The target is a DUF722 domain-containing protein from Lactobacillales: MKKSNFKYIEDLIRKHRYIEQIINKRVNELMAPYREDVDQNIGGSSGGFISNTTEKMALIVSEDLQLKHIKAVDSILTKIIDNLPEEHRKIIELRYWSKRRNITWAWVSMHSCYSERACYKIRDKVVMDIYDQMIEKGLIVQF

The starting binder is a nanobody: DVQLVESGGGLVQPGGSLRLSCAASESIFLFFTWAWYRQGPGEQRELVAVITPWGSTKYADSVKGRFTISRDNAKNMVYLLMSNLRPEDTAVYYCNRVGGSPWGQGTQVTVSS

In silico complex, binder last:
Amino acid sequence: MKKSNFKYIEDLIRKHRYIEQIINKRVNELMAPYREDVDQNIGGSSGGFISNTTEKMALIVSEDLQLKHIKAVDSILTKIIDNLPEEHRKIIELRYWSKRRNITWAWVSMHSCYSERACYKIRDKVVMDIYDQMIEKGLIVQF
Amino acid sequence: DVQLVESGGGLVQPGGSLRLSCAASESIFLFFTWAWYRQGPGEQRELVAVITPWGSTKYADSVKGRFTISRDNAKNMVYLLMSNLRPEDTAVYYCNRVGGSPWGQGTQVTVSS
Repeated sequence: MKKSNFKYIEDLIRKHRYIEQIINKRVNELMAPYREDVDQNIGGSSGGFISNTTEKMALIVSEDLQLKHIKAVDSILTKIIDNLPEEHRKIIELRYWSKRRNITWAWVSMHSCYSERACYKIRDKVVMDIYDQMIEKGLIVQF
Repeated sequence: DVQLVESGGGLVQPGGSLRLSCAASESIFLFFTWAWYRQGPGEQRELVAVITPWGSTKYADSVKGRFTISRDNAKNMVYLLMSNLRPEDTAVYYCNRVGGSPWGQGTQVTVSS
């Protein structure tokens, strides 16, 4: 696994607990041009007629490739993290979802029942499991 | 409300280097492929470099080996390190997510002796 892929998956884990907020924000962004859009004239003046704007907006949201991607990633993270033993999930919570800044693995070890080395092994396993699922589903493309 | 602020442009001599920065106020920055584009006078905006969320990169042939795109997902920043600059690199440089709008003001890069 490339170092950049590992860091990307760590970033995904950090964002995971906010995923519903992220999805809602994206939906609102996709809908905002149509709700506030004075450019109805641009769409109409270009010869295309959007005769059912609400239905078109719903289709745009449902077909949005970024929302589909975000939801697929969230499904993988939910499956893997929710199926962790409680003690292992605690390690993920301490490292990635603490309000404290600059959390180290030494700090995580001190606040858990695991050595620092065991914490690294737990992290590496979680990251690898996520990576393998993302590769299988085509959500990361190797060059 | 996506806001894109490009900076780091300037006047340099041929063979010089510049590092462009792009600050993006984008709620789902992490999930996009980001790109640098450039536009010369009277020309269409052209793609220069792209970077995926997981760090894979591609470059226009005219800049391969001279330019390096990078990103910082924690800071919502995209960078373009330009080395061995040539007069034909003179343009306004823009960042955006691939397929995105609106555009920022861009940053002017001028390469002249």

The site combines target helices, which hold Tyr8, Leu12, Ile22 and Ile70, with the target's tail, which ends at Phe143. The nanobody meets it mainly through its CDR1 and CDR2 loops. Numbering is sequential along each chain, and every replacement is in the binder. All structures and outcomes are computed, with none confirmed by experiment. Each trial builds on the reference, the best design so far, and is compared with it.

Q: In CDR2, Trp54 lies against the target's Tyr8, Ile140 and Val141 and hydrogen-bonds to Ser4 and Val141, while Gly55 grazes Ser4. What do Trp54→Leu and Gly55→Ser do?

A: The design ranks far lower and has no reliable pose. Leucine probably cannot replace the broad ring, though the serine may also contribute.

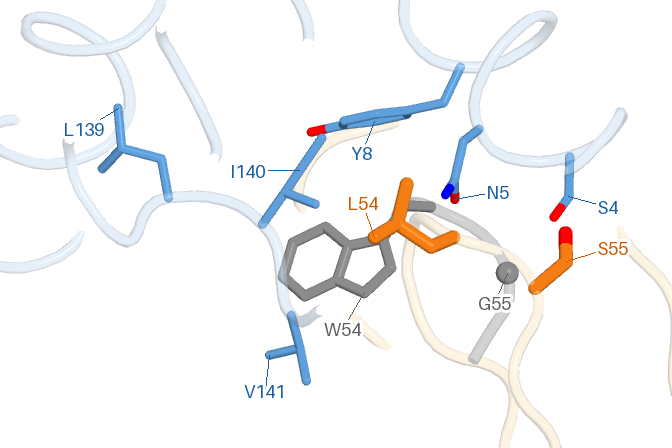
Trp54→Leu and Gly55→Ser by the target's Ser4, Tyr8, Ile140 and Val141, with old side chains gray, new ones orange and target residues blue. These views use one predicted model apiece and draw its polar contacts as dashes; the text goes by what most predictions agree on, which may be fewer bonds.

Q: Phe31 in CDR1 touches the target's Leu12 and Ile70, and Ser56 in CDR2 touches its Phe143. How do Phe31→Tyr, Gly55→Phe and Ser56→Ile fare together?

A: They come out far behind in the prediction, and the binder's placement becomes uncertain. Added bulk in CDR2 could crowd the target, but no single replacement can be blamed.

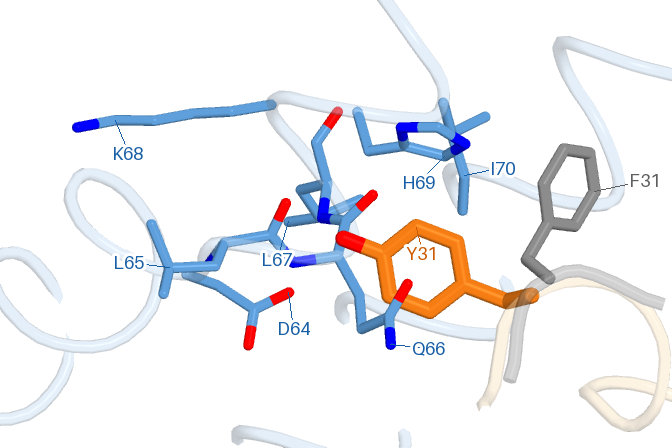
Phe31→Tyr, overlaid on the reference pose, near the target's Gln66, His69 and Ile70.

Q: What if Ser56→Phe alone puts a ring where serine meets the target's Phe143?

A: The variant is predicted to bind much worse, with no dependable pose. Aromatic rings often pair well, but this spot may lack room for another.

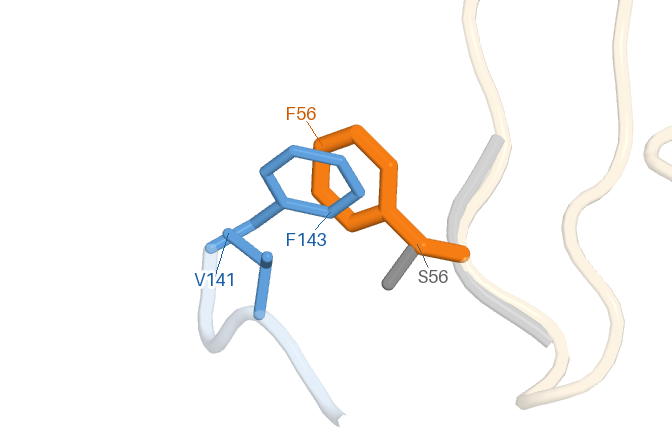
Ser56→Phe, overlaid on the reference pose, beside the target's Val141 and Phe143.

Q: In CDR1, Ser27 touches the target's Lys25 and hydrogen-bonds to Glu29, while Ile28 rests on its Ile22, Arg26 and Ile70. What follows from Ser27→Gly, Ile28→Val and Ser56→Thr?

A: The ranking drops sharply, and no pose can be trusted. Losing a hydroxyl, shortening a side chain and adding a branch beside the target's Phe143 could each play a part.

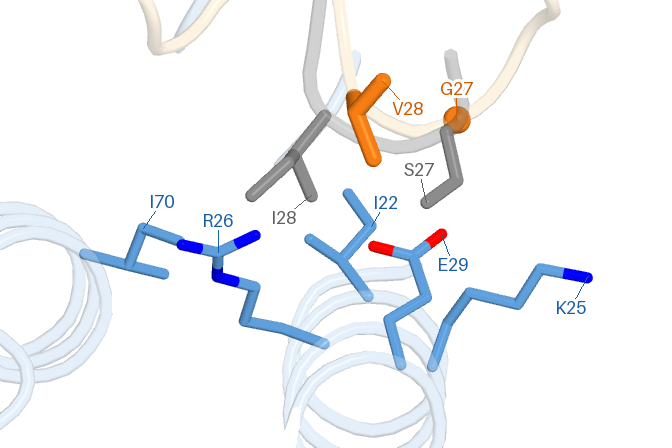
Ile28→Val and Ser27→Gly, overlaid on the reference pose, with the target's Ile22, Lys25, Arg26, Glu29 and Ile70.

Q: Trp54 spans the target's Tyr8 and tail. How does Trp54→Ile do by itself?

A: It ranks lower, without a convincing pose. Isoleucine is also hydrophobic, so tryptophan's size, flat shape or hydrogen-bonding ring nitrogen probably matters.

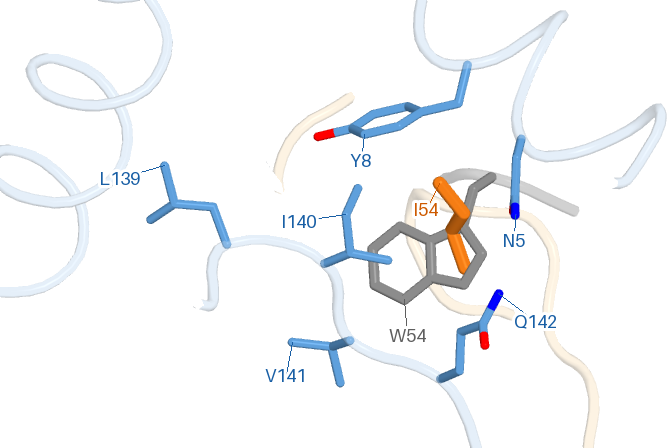
Trp54→Ile among the target's Asn5, Tyr8, Ile140 and Val141.

Q: Phe31 covers the target's Leu12 and Ile70, and Arg97 in CDR3 sits near the like charge of the target's Arg26. What about Phe31→Gln with Arg97→Trp?

A: The pair falls far behind in the prediction, leaving the pose unresolved. Any relief from repulsion may be outweighed by putting a polar amide on a hydrophobic patch, or by tryptophan's bulk.

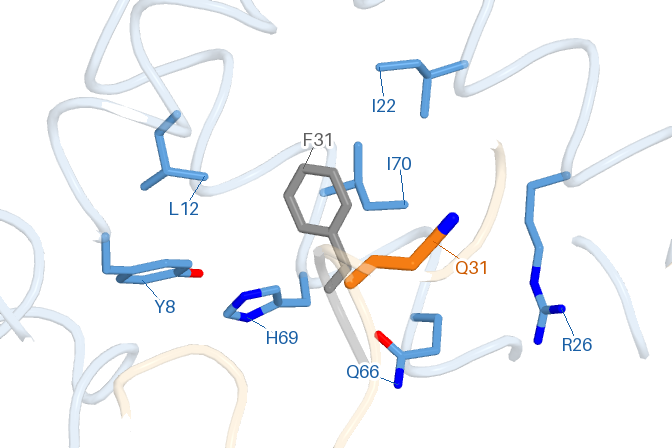
Phe31→Gln, overlaid on the reference pose, near the target's Leu12, Ile22 and Ile70.

Q: Leu30 in CDR1 nestles against the target's Tyr8, Asp11, Leu12 and Lys15. What happens when Leu30→Ile joins Ser27→Asp, by the target's Glu29, and Trp54→Ile, by its tail?

A: This design ranks much lower and finds no settled position. Trp54→Ile already loses alone, and an aspartate near the target's glutamate may add repulsion.

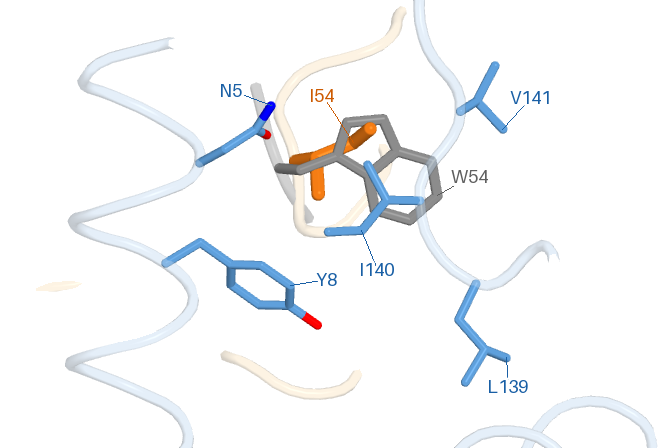
Trp54→Ile with the target's Tyr8, Leu139, Ile140 and Val141.

Q: Ile28 touches the target's Ile22, Arg26 and Ile70, and Leu30 sits by its Tyr8 and Leu12. How do Ile28→Glu and Leu30→Tyr compare?

A: Predicted binding is far worse, and the pose is unreliable. Glutamate might pair with the target's Arg26, but it may suit the nearby isoleucines poorly, and tyrosine may overfill the leucine's space.

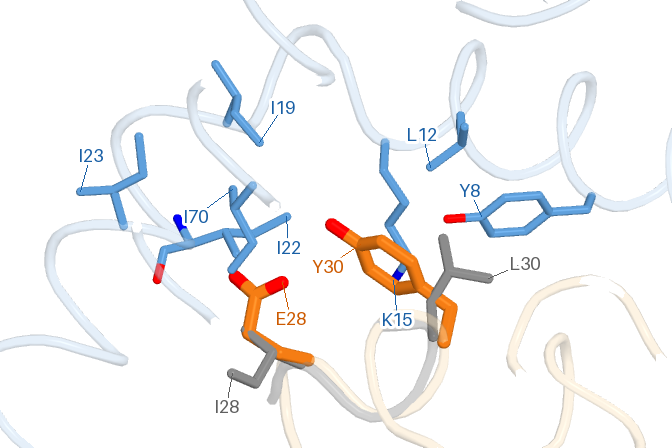
Leu30→Tyr and Ile28→Glu, overlaid on the reference pose, near the target's Tyr8, Leu12, Lys15, Ile22 and Ile70.

Q: Gly55 skims the target's Ser4, and Ser56 meets its Phe143. What is the effect of Gly55→Gln and Ser56→Leu?

A: They rank far lower, with no credible placement. Glycine allows backbone shapes that other residues resist, so the turn may be strained, or the larger side chains may not fit.

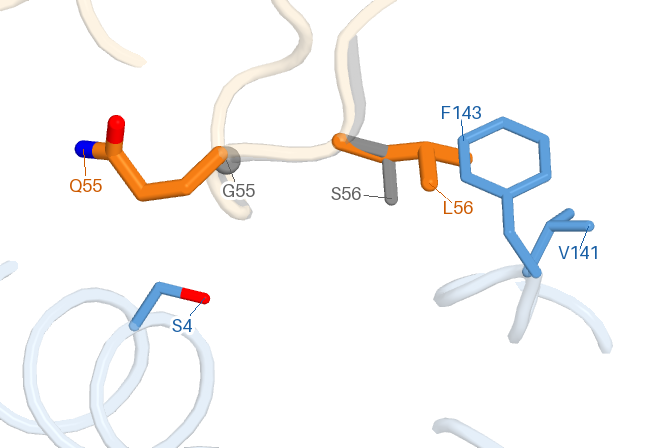
Ser56→Leu and Gly55→Gln, overlaid on the reference pose, by the target's Ser4, Val141 and Phe143.

Q: And Ser56→Gly, which removes the side chain facing the target's Phe143?

A: It comes out behind in the prediction, with its pose in doubt. Serine apparently contributes something, perhaps a small polar contact or a steadier loop.

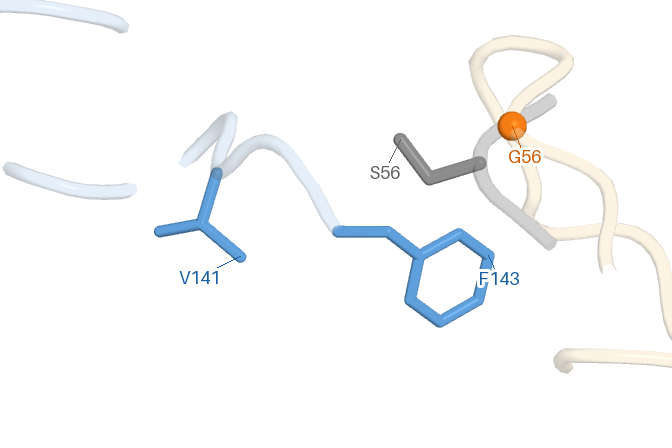
Ser56→Gly next to the target's Val141 and Phe143.

Q: Phe32 in CDR1 leans on the target's Gln66, and Pro53 in CDR2 on its Tyr8. What do Phe32→Tyr and Pro53→Gly do alongside Ser56→Gly?

A: The result ranks far lower and lacks a clear pose. Ser56→Gly is costly alone, and trading rigid proline for another glycine may loosen CDR2 further.

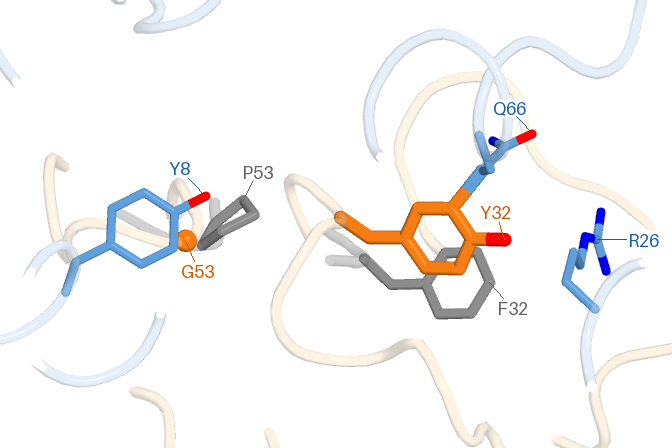
Phe32→Tyr and Pro53→Gly with the target's Tyr8, Arg26 and Gln66.

Q: How does Phe32→Ala fare, trimming the ring that touches the target's Gln66?

A: It is predicted to bind worse, and its position cannot be pinned down. The ring probably supplies useful contact surface or supports CDR1.

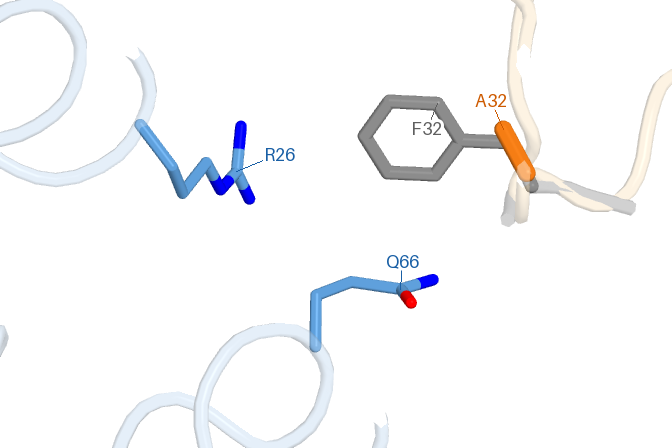
Phe32→Ala, overlaid on the reference pose, near the target's Arg26 and Gln66.

Q: What does Ser56→Asp do at the contact with the target's Phe143?

A: It ranks higher and becomes the reference. Asp56 still touches Phe143, now hydrogen-bonds to its backbone, and forms a salt bridge with the target's Lys2. A short acidic side chain seems able to engage both ends of the target chain, as neither phenylalanine nor glycine could.

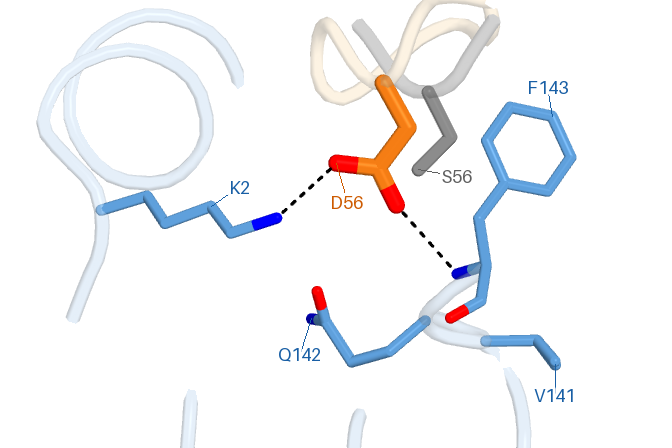
Ser56→Asp with the target's Lys2, Val141, Gln142 and Phe143.

Q: In this reference, Phe31 touches the target's Leu12, Ile19 and Ile70, Thr52 in CDR2 touches its Phe143, and Val98 in CDR3 has no lasting contact. What about Phe31→Tyr, Thr52→Ala and Val98→Ile?

A: The set comes out ahead in the prediction and is carried forward. Tyr31 lies against the target's Leu12, Ile22, Ile70 and Val73 and makes a backbone hydrogen bond with His69. Ala52 retains the Phe143 contact, and Ile98 stays clear of the target. The binder's Ser27 gains contact with the target's Ile22, and Phe32 with His69 and Ile70. Fuller CDR1 packing may explain the gain, though no replacement is isolated. Phe31→Tyr also appeared in a losing set, so context evidently matters.

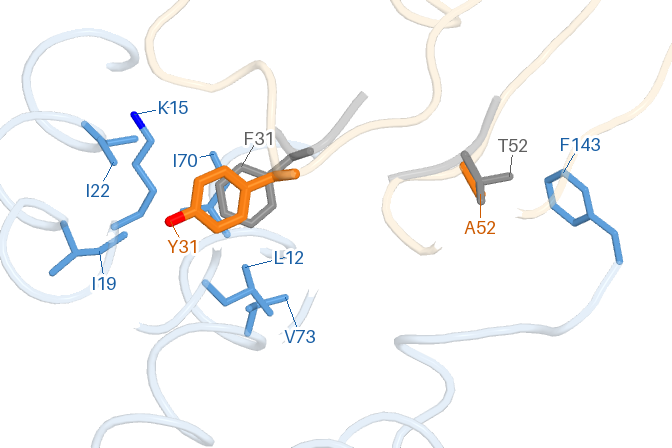
Phe31→Tyr and Thr52→Ala with the target's Leu12, Ile22, Ile70, Val73 and Phe143.

Q: Leu30 and Pro53 both touch the target's Tyr8, with Leu30 also meeting Asp11, Leu12 and Lys15. What comes of Leu30→His and Pro53→Ile?

A: The design ranks far lower, and confidence in the pose is lost. A polar ring may fit the leucine's place badly, or CDR2 may need proline's constraint.

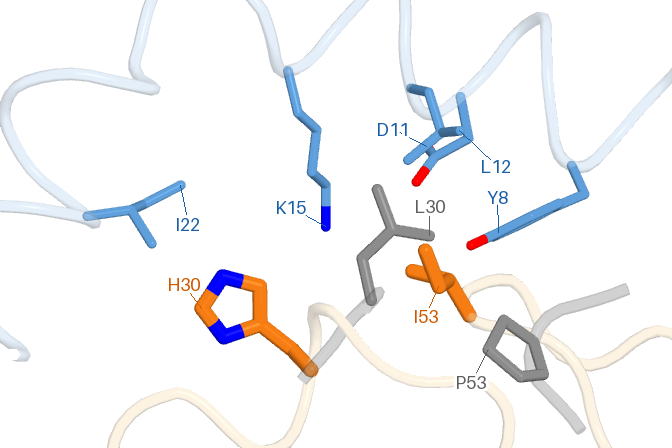
Leu30→His and Pro53→Ile by the target's Tyr8, Asp11, Leu12 and Lys15.

Q: Ile28 now rests on the target's Arg26 and Ile70, while Gly99 in CDR3 makes no steady contact. How do Ile28→Arg and Gly99→Asn fare?

A: They are predicted to bind better, giving a new reference. Arg28 keeps the Ile70 contact and forms a salt bridge with the target's Glu63, despite lying near the positive Arg26. Tyr31 picks up the target's Ile19, while Tyr31 and Phe32 lose their links to His69. Asn99 has no steady contact, so the salt bridge is the likelier cause, although Arg28 is not tested alone.

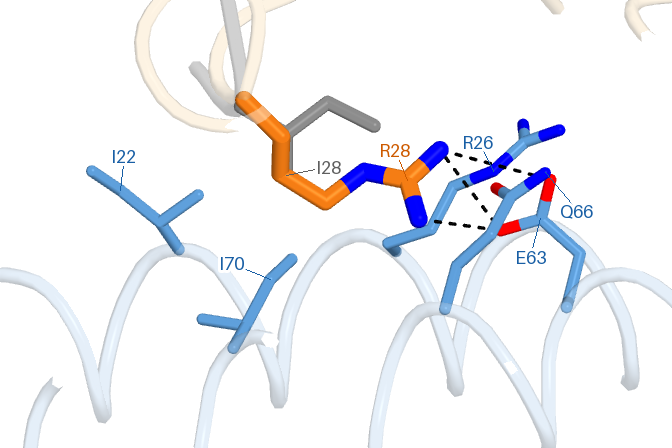
Ile28→Arg with the target's Arg26, Glu63, Gln66 and Ile70.

Q: Thr57 in CDR2 only brushes the target's Phe143, and Asn99 stands clear. What do Thr57→Val and Asn99→Arg do?

A: They land far behind in the prediction. Their own contacts are unchanged and do not explain the loss. Elsewhere, Arg28 swaps the target's Glu63 for Glu29, and Tyr31 swaps its Val73 for Ile22, suggesting an indirect shift of CDR1.

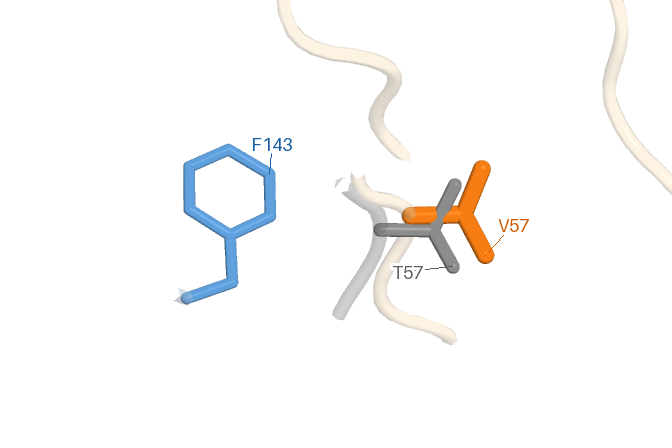
Thr57→Val beside the target's Phe143.

Q: Ser27 touches the target's Ile22, and Leu30 its Tyr8, Asp11, Leu12 and Lys15. What is the result of Ser27→Thr and Leu30→Ile?

A: The pair ranks much lower. Thr27 only grazes the target's Lys15, Ile22 and Lys25, Ile30 loses Tyr8 while keeping the other contacts, and Tyr31 loses Val73. Both new side chains branch next to the backbone, which may keep CDR1 from seating closely.

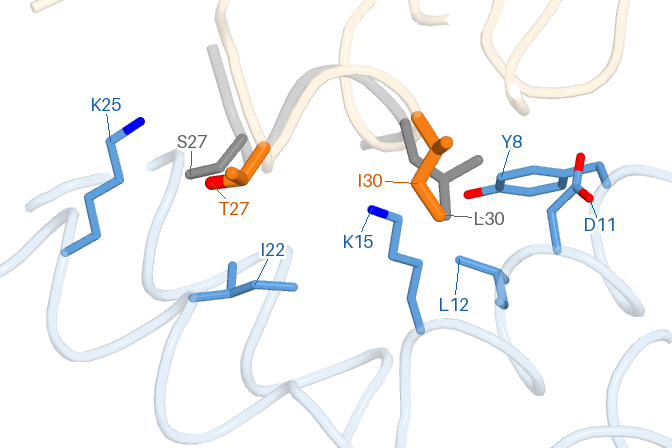
Leu30→Ile and Ser27→Thr with the target's Tyr8, Leu12, Lys15, Ile22 and Lys25.

The best design carries Ile28→Arg, Phe31→Tyr, Thr52→Ala, Ser56→Asp, Val98→Ile and Gly99→Asn. It ranks far higher than the start and has a confidently predicted interface.

Its sequence is: DVQLVESGGGLVQPGGSLRLSCAASESRFLYFTWAWYRQGPGEQRELVAVIAPWGDTKYADSVKGRFTISRDNAKNMVYLLMSNLRPEDTAVYYCNRINGSPWGQGTQVTVSS

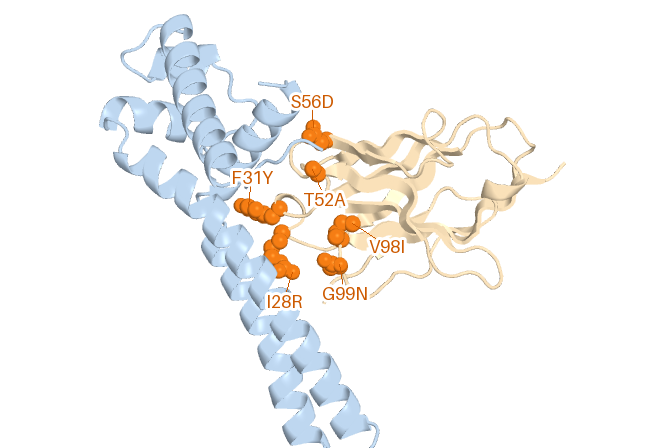
The final complex, with the target pale blue, the binder pale orange and side chains that differ from the start as orange spheres.

The predictions favor a hydrophobic core. In the binder, that means tryptophan at 54 between the target's Tyr8 and tail, leucine at 30 against its Tyr8 and Leu12, and an aromatic ring at 31, here tyrosine, over its Leu12, Ile19, Ile70 and Val73. Phe32 on the target's Gln66 and Pro53 on its Tyr8 complete the packing.

Around that core they favor matched charges: a short acid at binder position 56 for the target's Lys2, and arginine at 28 for its Glu63. The binder's unchanged Arg97 also ends up pairing with Glu63 and hydrogen-bonding to Gln66.

They disfavor shrinking the binder's Trp54 or Phe32, and placing phenylalanine or glycine at 56. Every design that alters Ser27, Leu30, Pro53 or Gly55 ranks far lower, always with other replacements present, so keeping those residues is the cautious choice.